# Substitutions in a nanobody against a Listeria RNA-binding protein

The target was an RNA-binding protein from Listeria, possibly a single domain of it: MIKVKSIHWLDEDAREADVVLTDGEYNVVCFSHPCEFTLNGVYNEIIYCFDPFDIFKLNQAEYSMEKPNDNQELSILKGKLIDVTDSIIQIGEFRIDISEGDISQDIHEGDFVELKVHRIDTE

The starting nanobody, numbered sequentially along its chain, was: EVQLVESGGGLVQPGGSLTLSCAASGFTFSIYLMAWYRQAPGKKRELVAYITVGRRPYYMKSVKGRFTISRDNAKNSVYLQMNSLRAEDTAVYYCAARAVGRRSAYWGQGTLVTVSS

Co-folded model of the target and the binder:
Amino acid sequence: MIKVKSIHWLDEDAREADVVLTDGEYNVVCFSHPCEFTLNGVYNEIIYCFDPFDIFKLNQAEYSMEKPNDNQELSILKGKLIDVTDSIIQIGEFRIDISEGDISQDIHEGDFVELKVHRIDTE
Amino acid sequence: EVQLVESGGGLVQPGGSLTLSCAASGFTFSIYLMAWYRQAPGKKRELVAYITVGRRPYYMKSVKGRFTISRDNAKNSVYLQMNSLRAEDTAVYYCAARAVGRRSAYWGQGTLVTVSS
């Protein structure tokens, strides 16, 4: 179950916020506009990578969501490609759209991938 | 009909300046994130800058400090001020409009910027 862990308003009048979503194992910071979420609310939708890059196949199964210590605006994601047609990867309970990125034709459903992204969006 | 129309491209010498404009119609401009992308010959299209509904800008590393994105919701327009231009900035520049949490964007036709002596 994915829940809203915190809401940080960037601009309340524009209804722009950073929300932290959690499934109990992973936490992800997402940009939301218009943000209509409430603290501890349930999130049932996919999340969207905005302009992901450096997408490549991993040689082994690996799951992570990390921010490098020297660049907190960058996320490095590792997870399983569960839908090649719609370009969805899974990490924990999160289903993540990476369709804006370049996905090599040799990457197939069930493969594990690494990618970089500066912003992840809610619905 | 949705339209995004870029203008302001042209030939400029290194170190020069240009202002790109993008006029939008056919959708509710004020609730969309607006972005500039560029595509150099033989390269993939890349994000240059975006500006949110709340006017928060983001810039790719190579243009930060040289380019400024802005928007005017009353004129349904987004702008890219390009200063200190370099040869590697030569590209077709595209305006794009995106709603948060969606796969698709509206795209303009592009305007050519050539930086050459």

None of these nanobodies was made or assayed, and all structures and binding effects are computational predictions.

## CDR3 and CDR1

The first round introduced V100H in CDR3, where the valine lay against target F31, H33 and D121. The variant ranked worse than its parent, the best design so far. Histidine touched target S32 and H33 and hydrogen-bonded to the H33 backbone but left F31 and D121, while binder R103 lost target D86. The new bond apparently did not repay those losses.

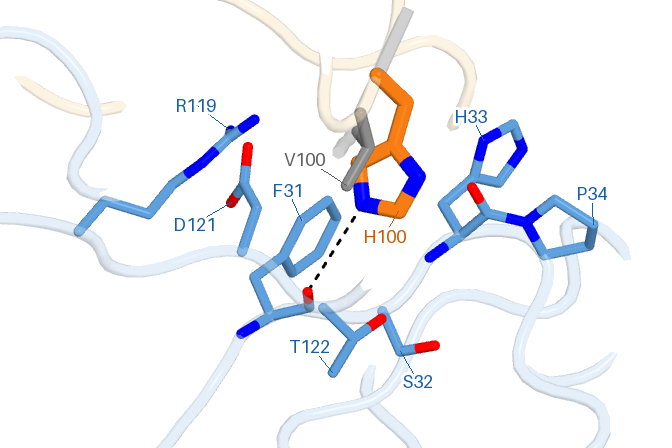
V100H near target F31, H33 and D121, with the old side chain gray, the new one orange and target residues blue. These views use one predicted model apiece and draw its polar contacts as dashes; the text counts only contacts that most of the models share.

R103H replaced a CDR3 arginine that packed against target D86 and D97, hydrogen-bonding to the backbone of the former and forming a salt bridge with the latter. The ranking hardly moved. Histidine kept no stable contact, suggesting that these interactions contributed little net benefit, as is common for polar contacts competing with water.

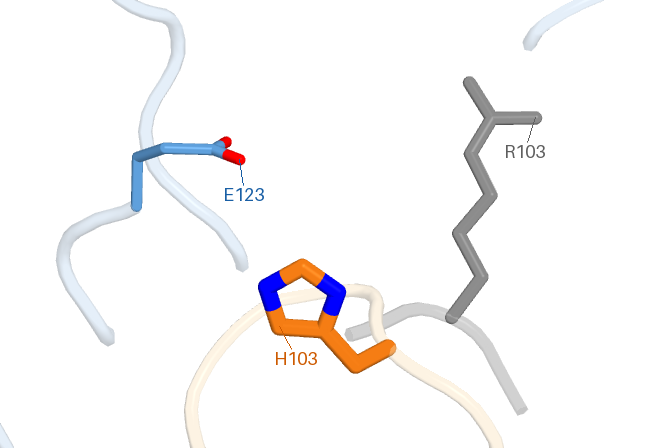
R103H near target E123, with the parent superimposed on the variant's pose.

Round 3 tested R102H, at an arginine that only grazed target E100. It ranked level with the parent. The histidine had no lasting partner, and the marginal contact seemed dispensable.

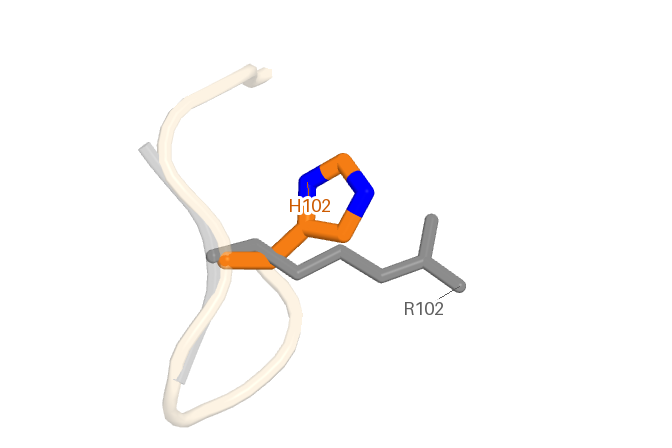
R102H, with no target residue near enough to draw.

S104G removed a CDR3 serine side chain that made no consistent contact with the target. This variant ranked better and became the parent. Glycine made no such contact either, so the interface did not explain the gain, although greater backbone freedom may have helped the loop settle.

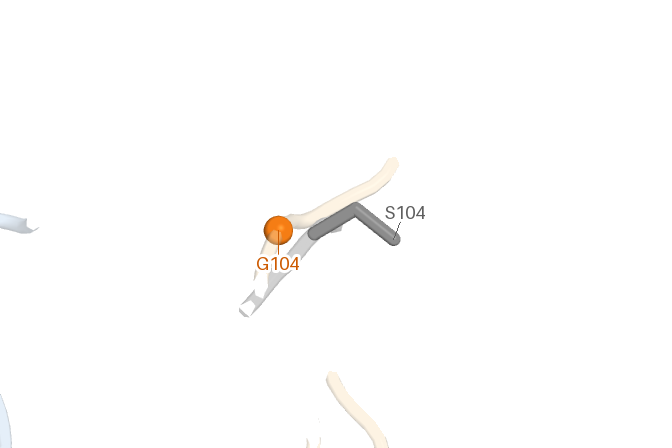
S104G, with no target residue within drawing range.

In CDR1, L33S shortened a leucine that rested on target F50. The design ranked worse. Serine merely brushed target R119, binder Y50 lost a hydrogen bond to that arginine, and binder R103 packed less against target D97. A backbone hydrogen bond appeared between binder G101 and target T122, but serine was probably too short to offer a useful replacement for the leucine contact.

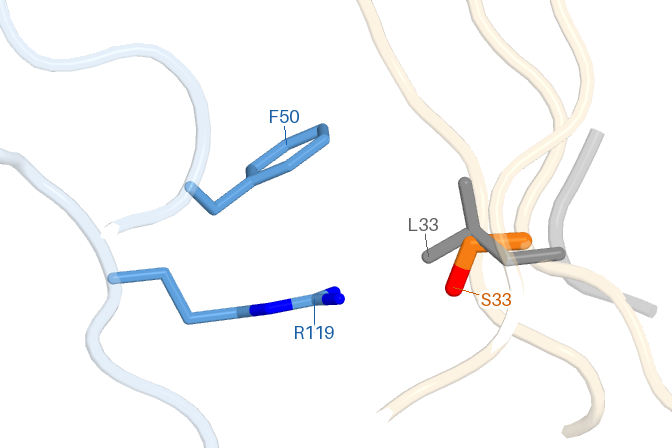
L33S beside target F50 and R119.

Round 6 made A99L at a CDR3 alanine with no persistent target partner. It ranked better and was carried forward with S104G. Leucine did not engage the target either; it may have supported the loop internally, but the contacts gave no explanation.

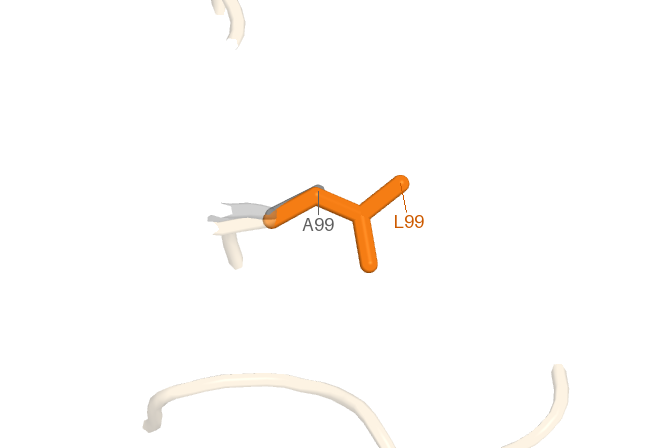
A99L, with no target residue close enough to appear.

## CDR2 near target E16 and H118

V53L enlarged a valine that touched target H33 and hydrogen-bonded through its backbone to target E16. The variant ranked far worse. Both interactions survived, and binder Y58 even gained a hydrogen bond to target H118, so the contacts did not account for the drop. The compact, β-branched valine may have suited the loop's shape better.

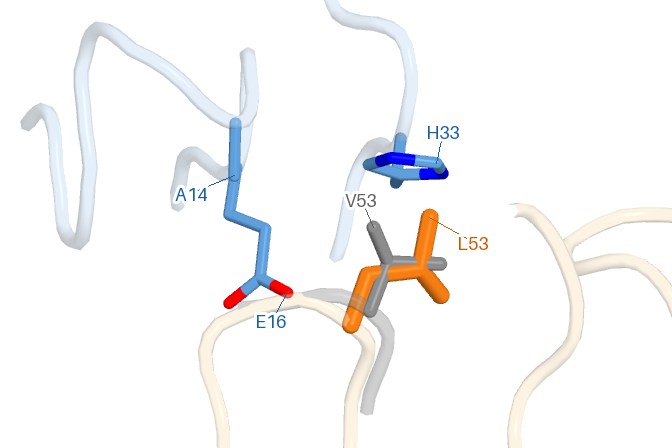
V53L with target A14, E16 and H33.

G54K placed lysine at the adjacent glycine, whose backbone also bonded to target E16. It too ranked far worse, and the complex could not be modelled reliably. Although a positive charge might seem suited to this acidic patch, the loop probably needed the small size or backbone geometry of glycine.

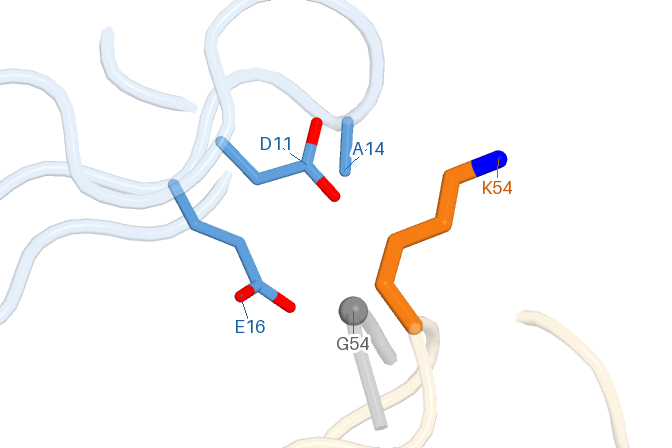
G54K with target D11, A14 and E16.

Y58N removed an aromatic ring that leaned on target H118. The ranking was essentially unchanged. Asparagine held no regular contact, which suggested that this packing mattered little.

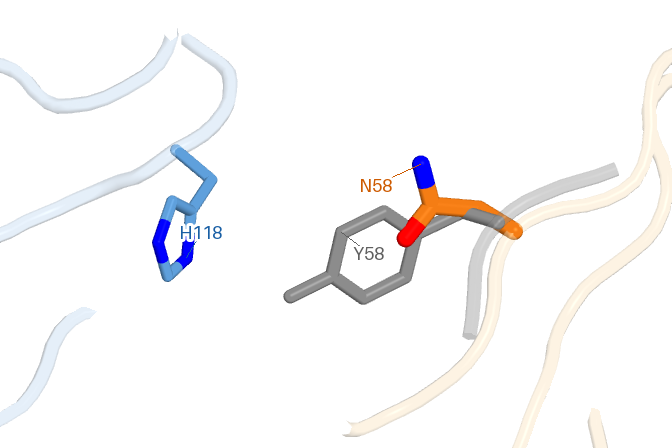
Y58N beside target H118.

## CDR3 and CDR1 around target Y48, F50 and R119

Round 10 introduced R103F. In this parent, the arginine formed salt bridges with target D86 and D97, and also packed against D86 and bonded to its backbone. The substitution ranked worse. Phenylalanine lay against target Y48 and D97, while binder R56 gained a hydrogen bond to the target L10 backbone. Because histidine had been tolerated, the likelier cost was a hydrophobic ring beside acidic groups, rather than the missing charge.

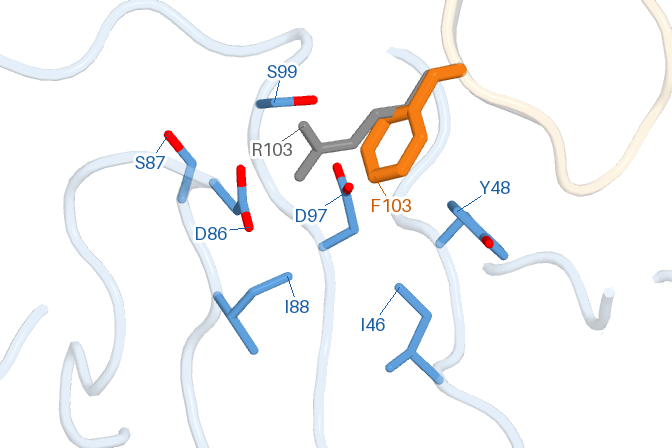
R103F among target Y48, D86, I88 and D97.

G101Y added a large ring at a CDR3 glycine that skimmed target Y48, D121, T122 and E123. The result ranked far worse, with no dependable placement of the nanobody. The loop plausibly passed too close to the target to accommodate tyrosine.

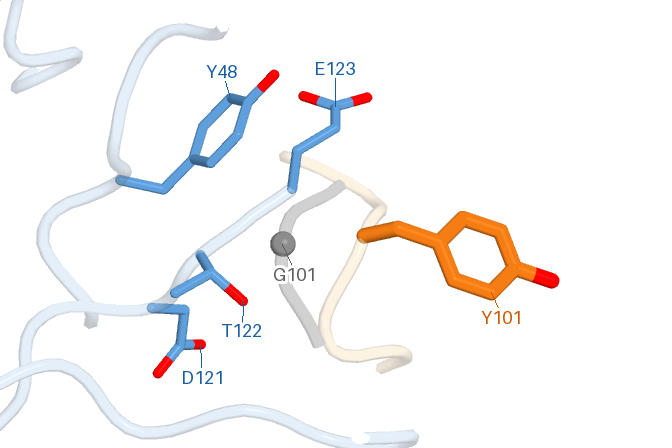
G101Y with target Y48, D121, T122 and E123.

L33E changed the CDR1 leucine, which by now made only light contact with target F50 and R119. It ranked better and joined S104G and A99L in the parent. Glutamate formed a salt bridge with target R119, and appeared to supply both the reach and the complementary charge that serine had lacked.

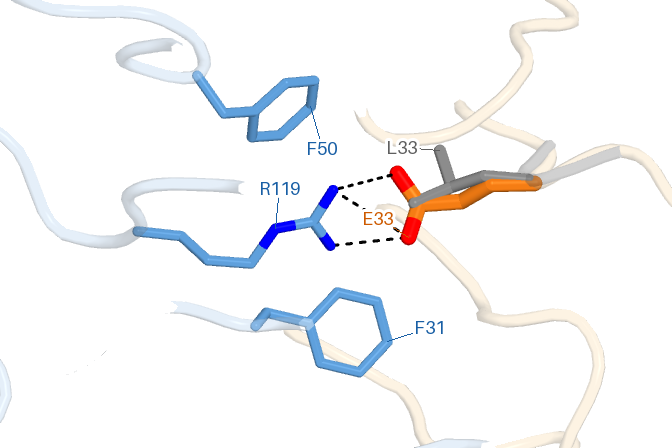
L33E with target F31, F50 and R119.

R103K exchanged the arginine spanning target D86 and D97 for another basic residue. Variant and parent ranked about equally. Lysine retained only the salt bridge to target D97, again implying that the D86 contacts were expendable.

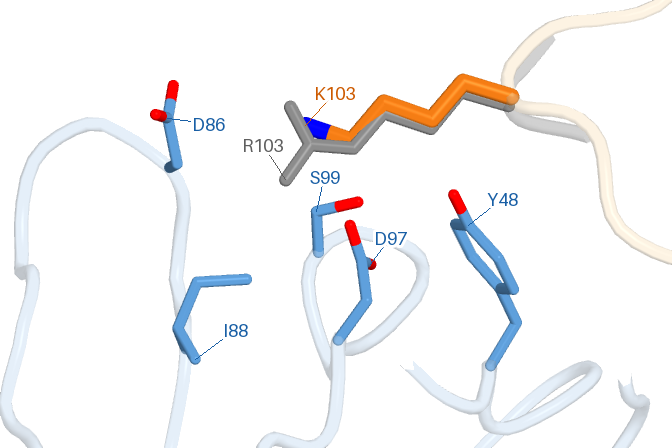
R103K near target Y48, D86 and D97.

In round 14, V100Y replaced the valine seated against target F31, H33 and D121. It ranked far worse. Tyrosine kept F31 and H33 but met target R119 instead of D121; binder Y50 lost its hydrogen bond to R119, and binder T52 its packing on F31. Taken with V100H, this suggested a site sized for valine, where rings disturbed other contacts.

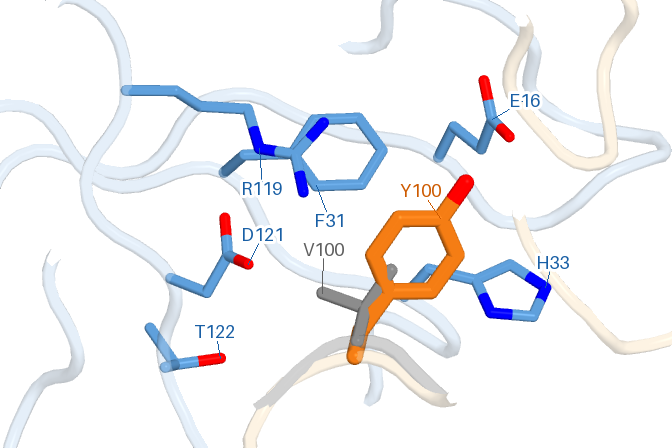
V100Y among target F31, H33, R119 and D121.

R98H altered a CDR3 arginine that lay on target F50 and paired with the charge of target E100. No clear change in rank followed. Histidine preserved the packing without the salt bridge, so contact with F50 may have been the more useful of the two.

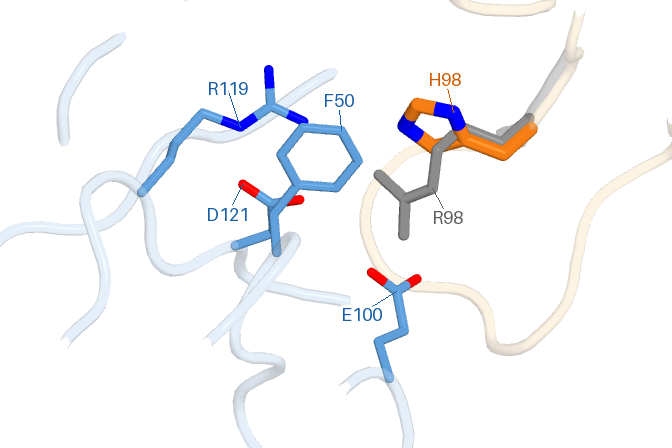
R98H near target F50, E100 and R119.

## CDR2 and CDR3 near target E16, F31 and Y48

T52K lengthened a CDR2 threonine that hydrogen-bonded to target E16 and touched target F31. The design ranked far worse and gave no trustworthy model of the complex. Lysine could in principle pair with glutamate, but was probably too long for this position.

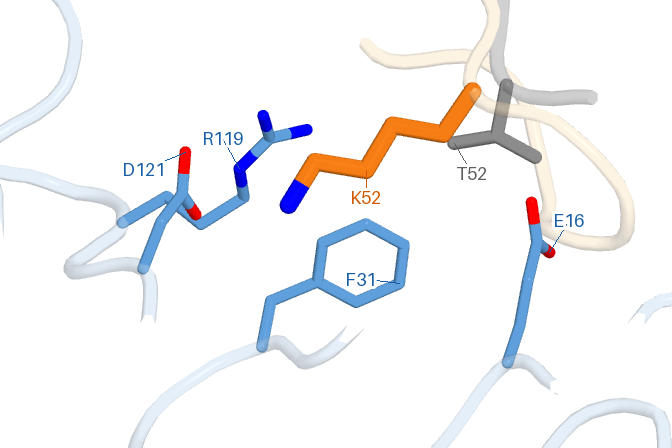
T52K superimposed on the parent's pose, with target E16, F31, R119 and D121.

T52R put arginine in place of the same threonine between target E16 and F31. Again the variant ranked far worse. Arginine still touched F31, but lost the E16 bond and brought its positive charge close to target R119. Bulk and repulsion could explain the results of both basic substitutions.

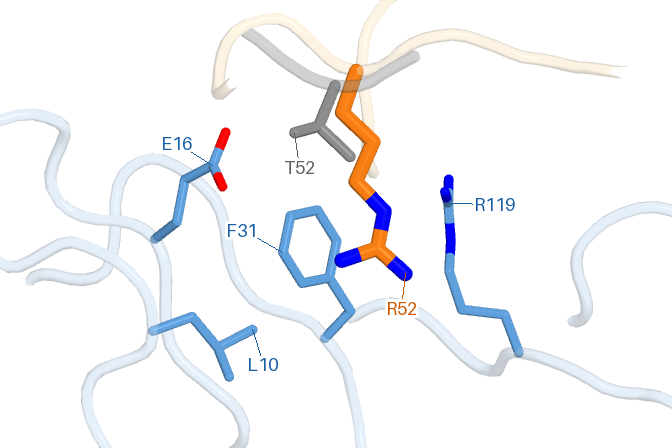
T52R with target L10, E16, F31 and R119.

G101A added just a methyl group to the glycine lying lightly along target Y48 and D121 to E123. It ranked worse. Alanine packed against Y48 and binder Y58 gained a hydrogen bond to target H118, but binder Y50 lost its bond to target R119 and binder R103 its packing on target D86. Even a small side chain seemed to shift the fit, though less severely than tyrosine.

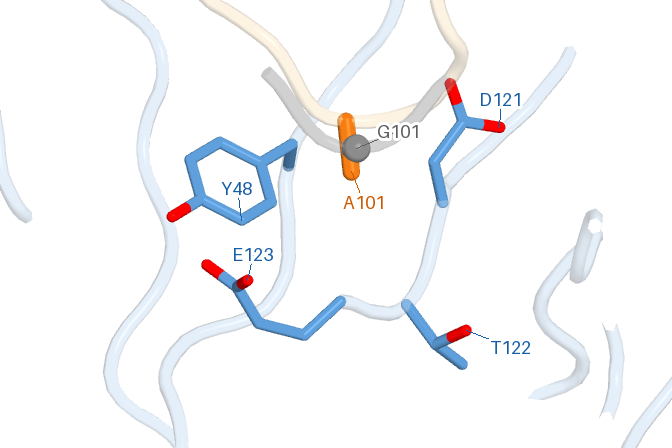
G101A beside target Y48, D121, T122 and E123.

G54N substituted asparagine for the CDR2 glycine whose backbone bonded to target E16. This also ranked worse. Asparagine touched target A14, but the backbone bond disappeared, binder T52 lost target E16 and F31, and binder Y50 lost its bond to target R119. As with lysine, adding a side chain probably displaced the loop.

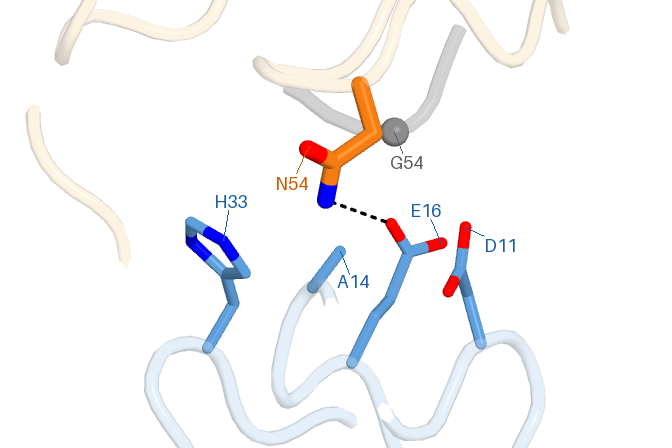
G54N with target D11, A14, E16 and H33.

## The interface as a whole

The best design of the series, L33E/A99L/S104G, ranked far better than the start and had a confidently predicted interface: EVQLVESGGGLVQPGGSLTLSCAASGFTFSIYEMAWYRQAPGKKRELVAYITVGRRPYYMKSVKGRFTISRDNAKNSVYLQMNSLRAEDTAVYYCAARLVGRRGAYWGQGTLVTVSS

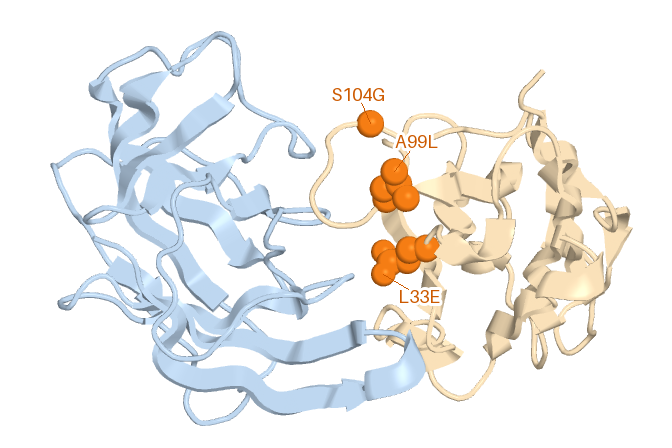
The whole complex, with the target pale blue, the binder pale orange and the L33E/A99L/S104G side chains as orange spheres.

The predictions favored a binder that met target R119 with glutamate at position 33 and fitted compact residues against target E16, F31 and H33. In CDR2, this meant the hydroxyl-bearing T52 and the backbones of V53 and G54, all hydrogen-bonded to target E16. In CDR3, it meant valine at 100 and glycine at 101, together with leucine at 99 and glycine at 104, whose benefits seemed indirect. Binder L47 and Y50 covered target F50, and binder K44 paired with target D102, although these positions were never varied.

Binder positions 58, 98, 102 and 103 were more forgiving and could give up contacts without a clear change in rank. The predictions argued against phenylalanine at 103, serine at 33, long basic residues at 52, leucine at 53, rings at 100, and added side chains at glycines 54 and 101.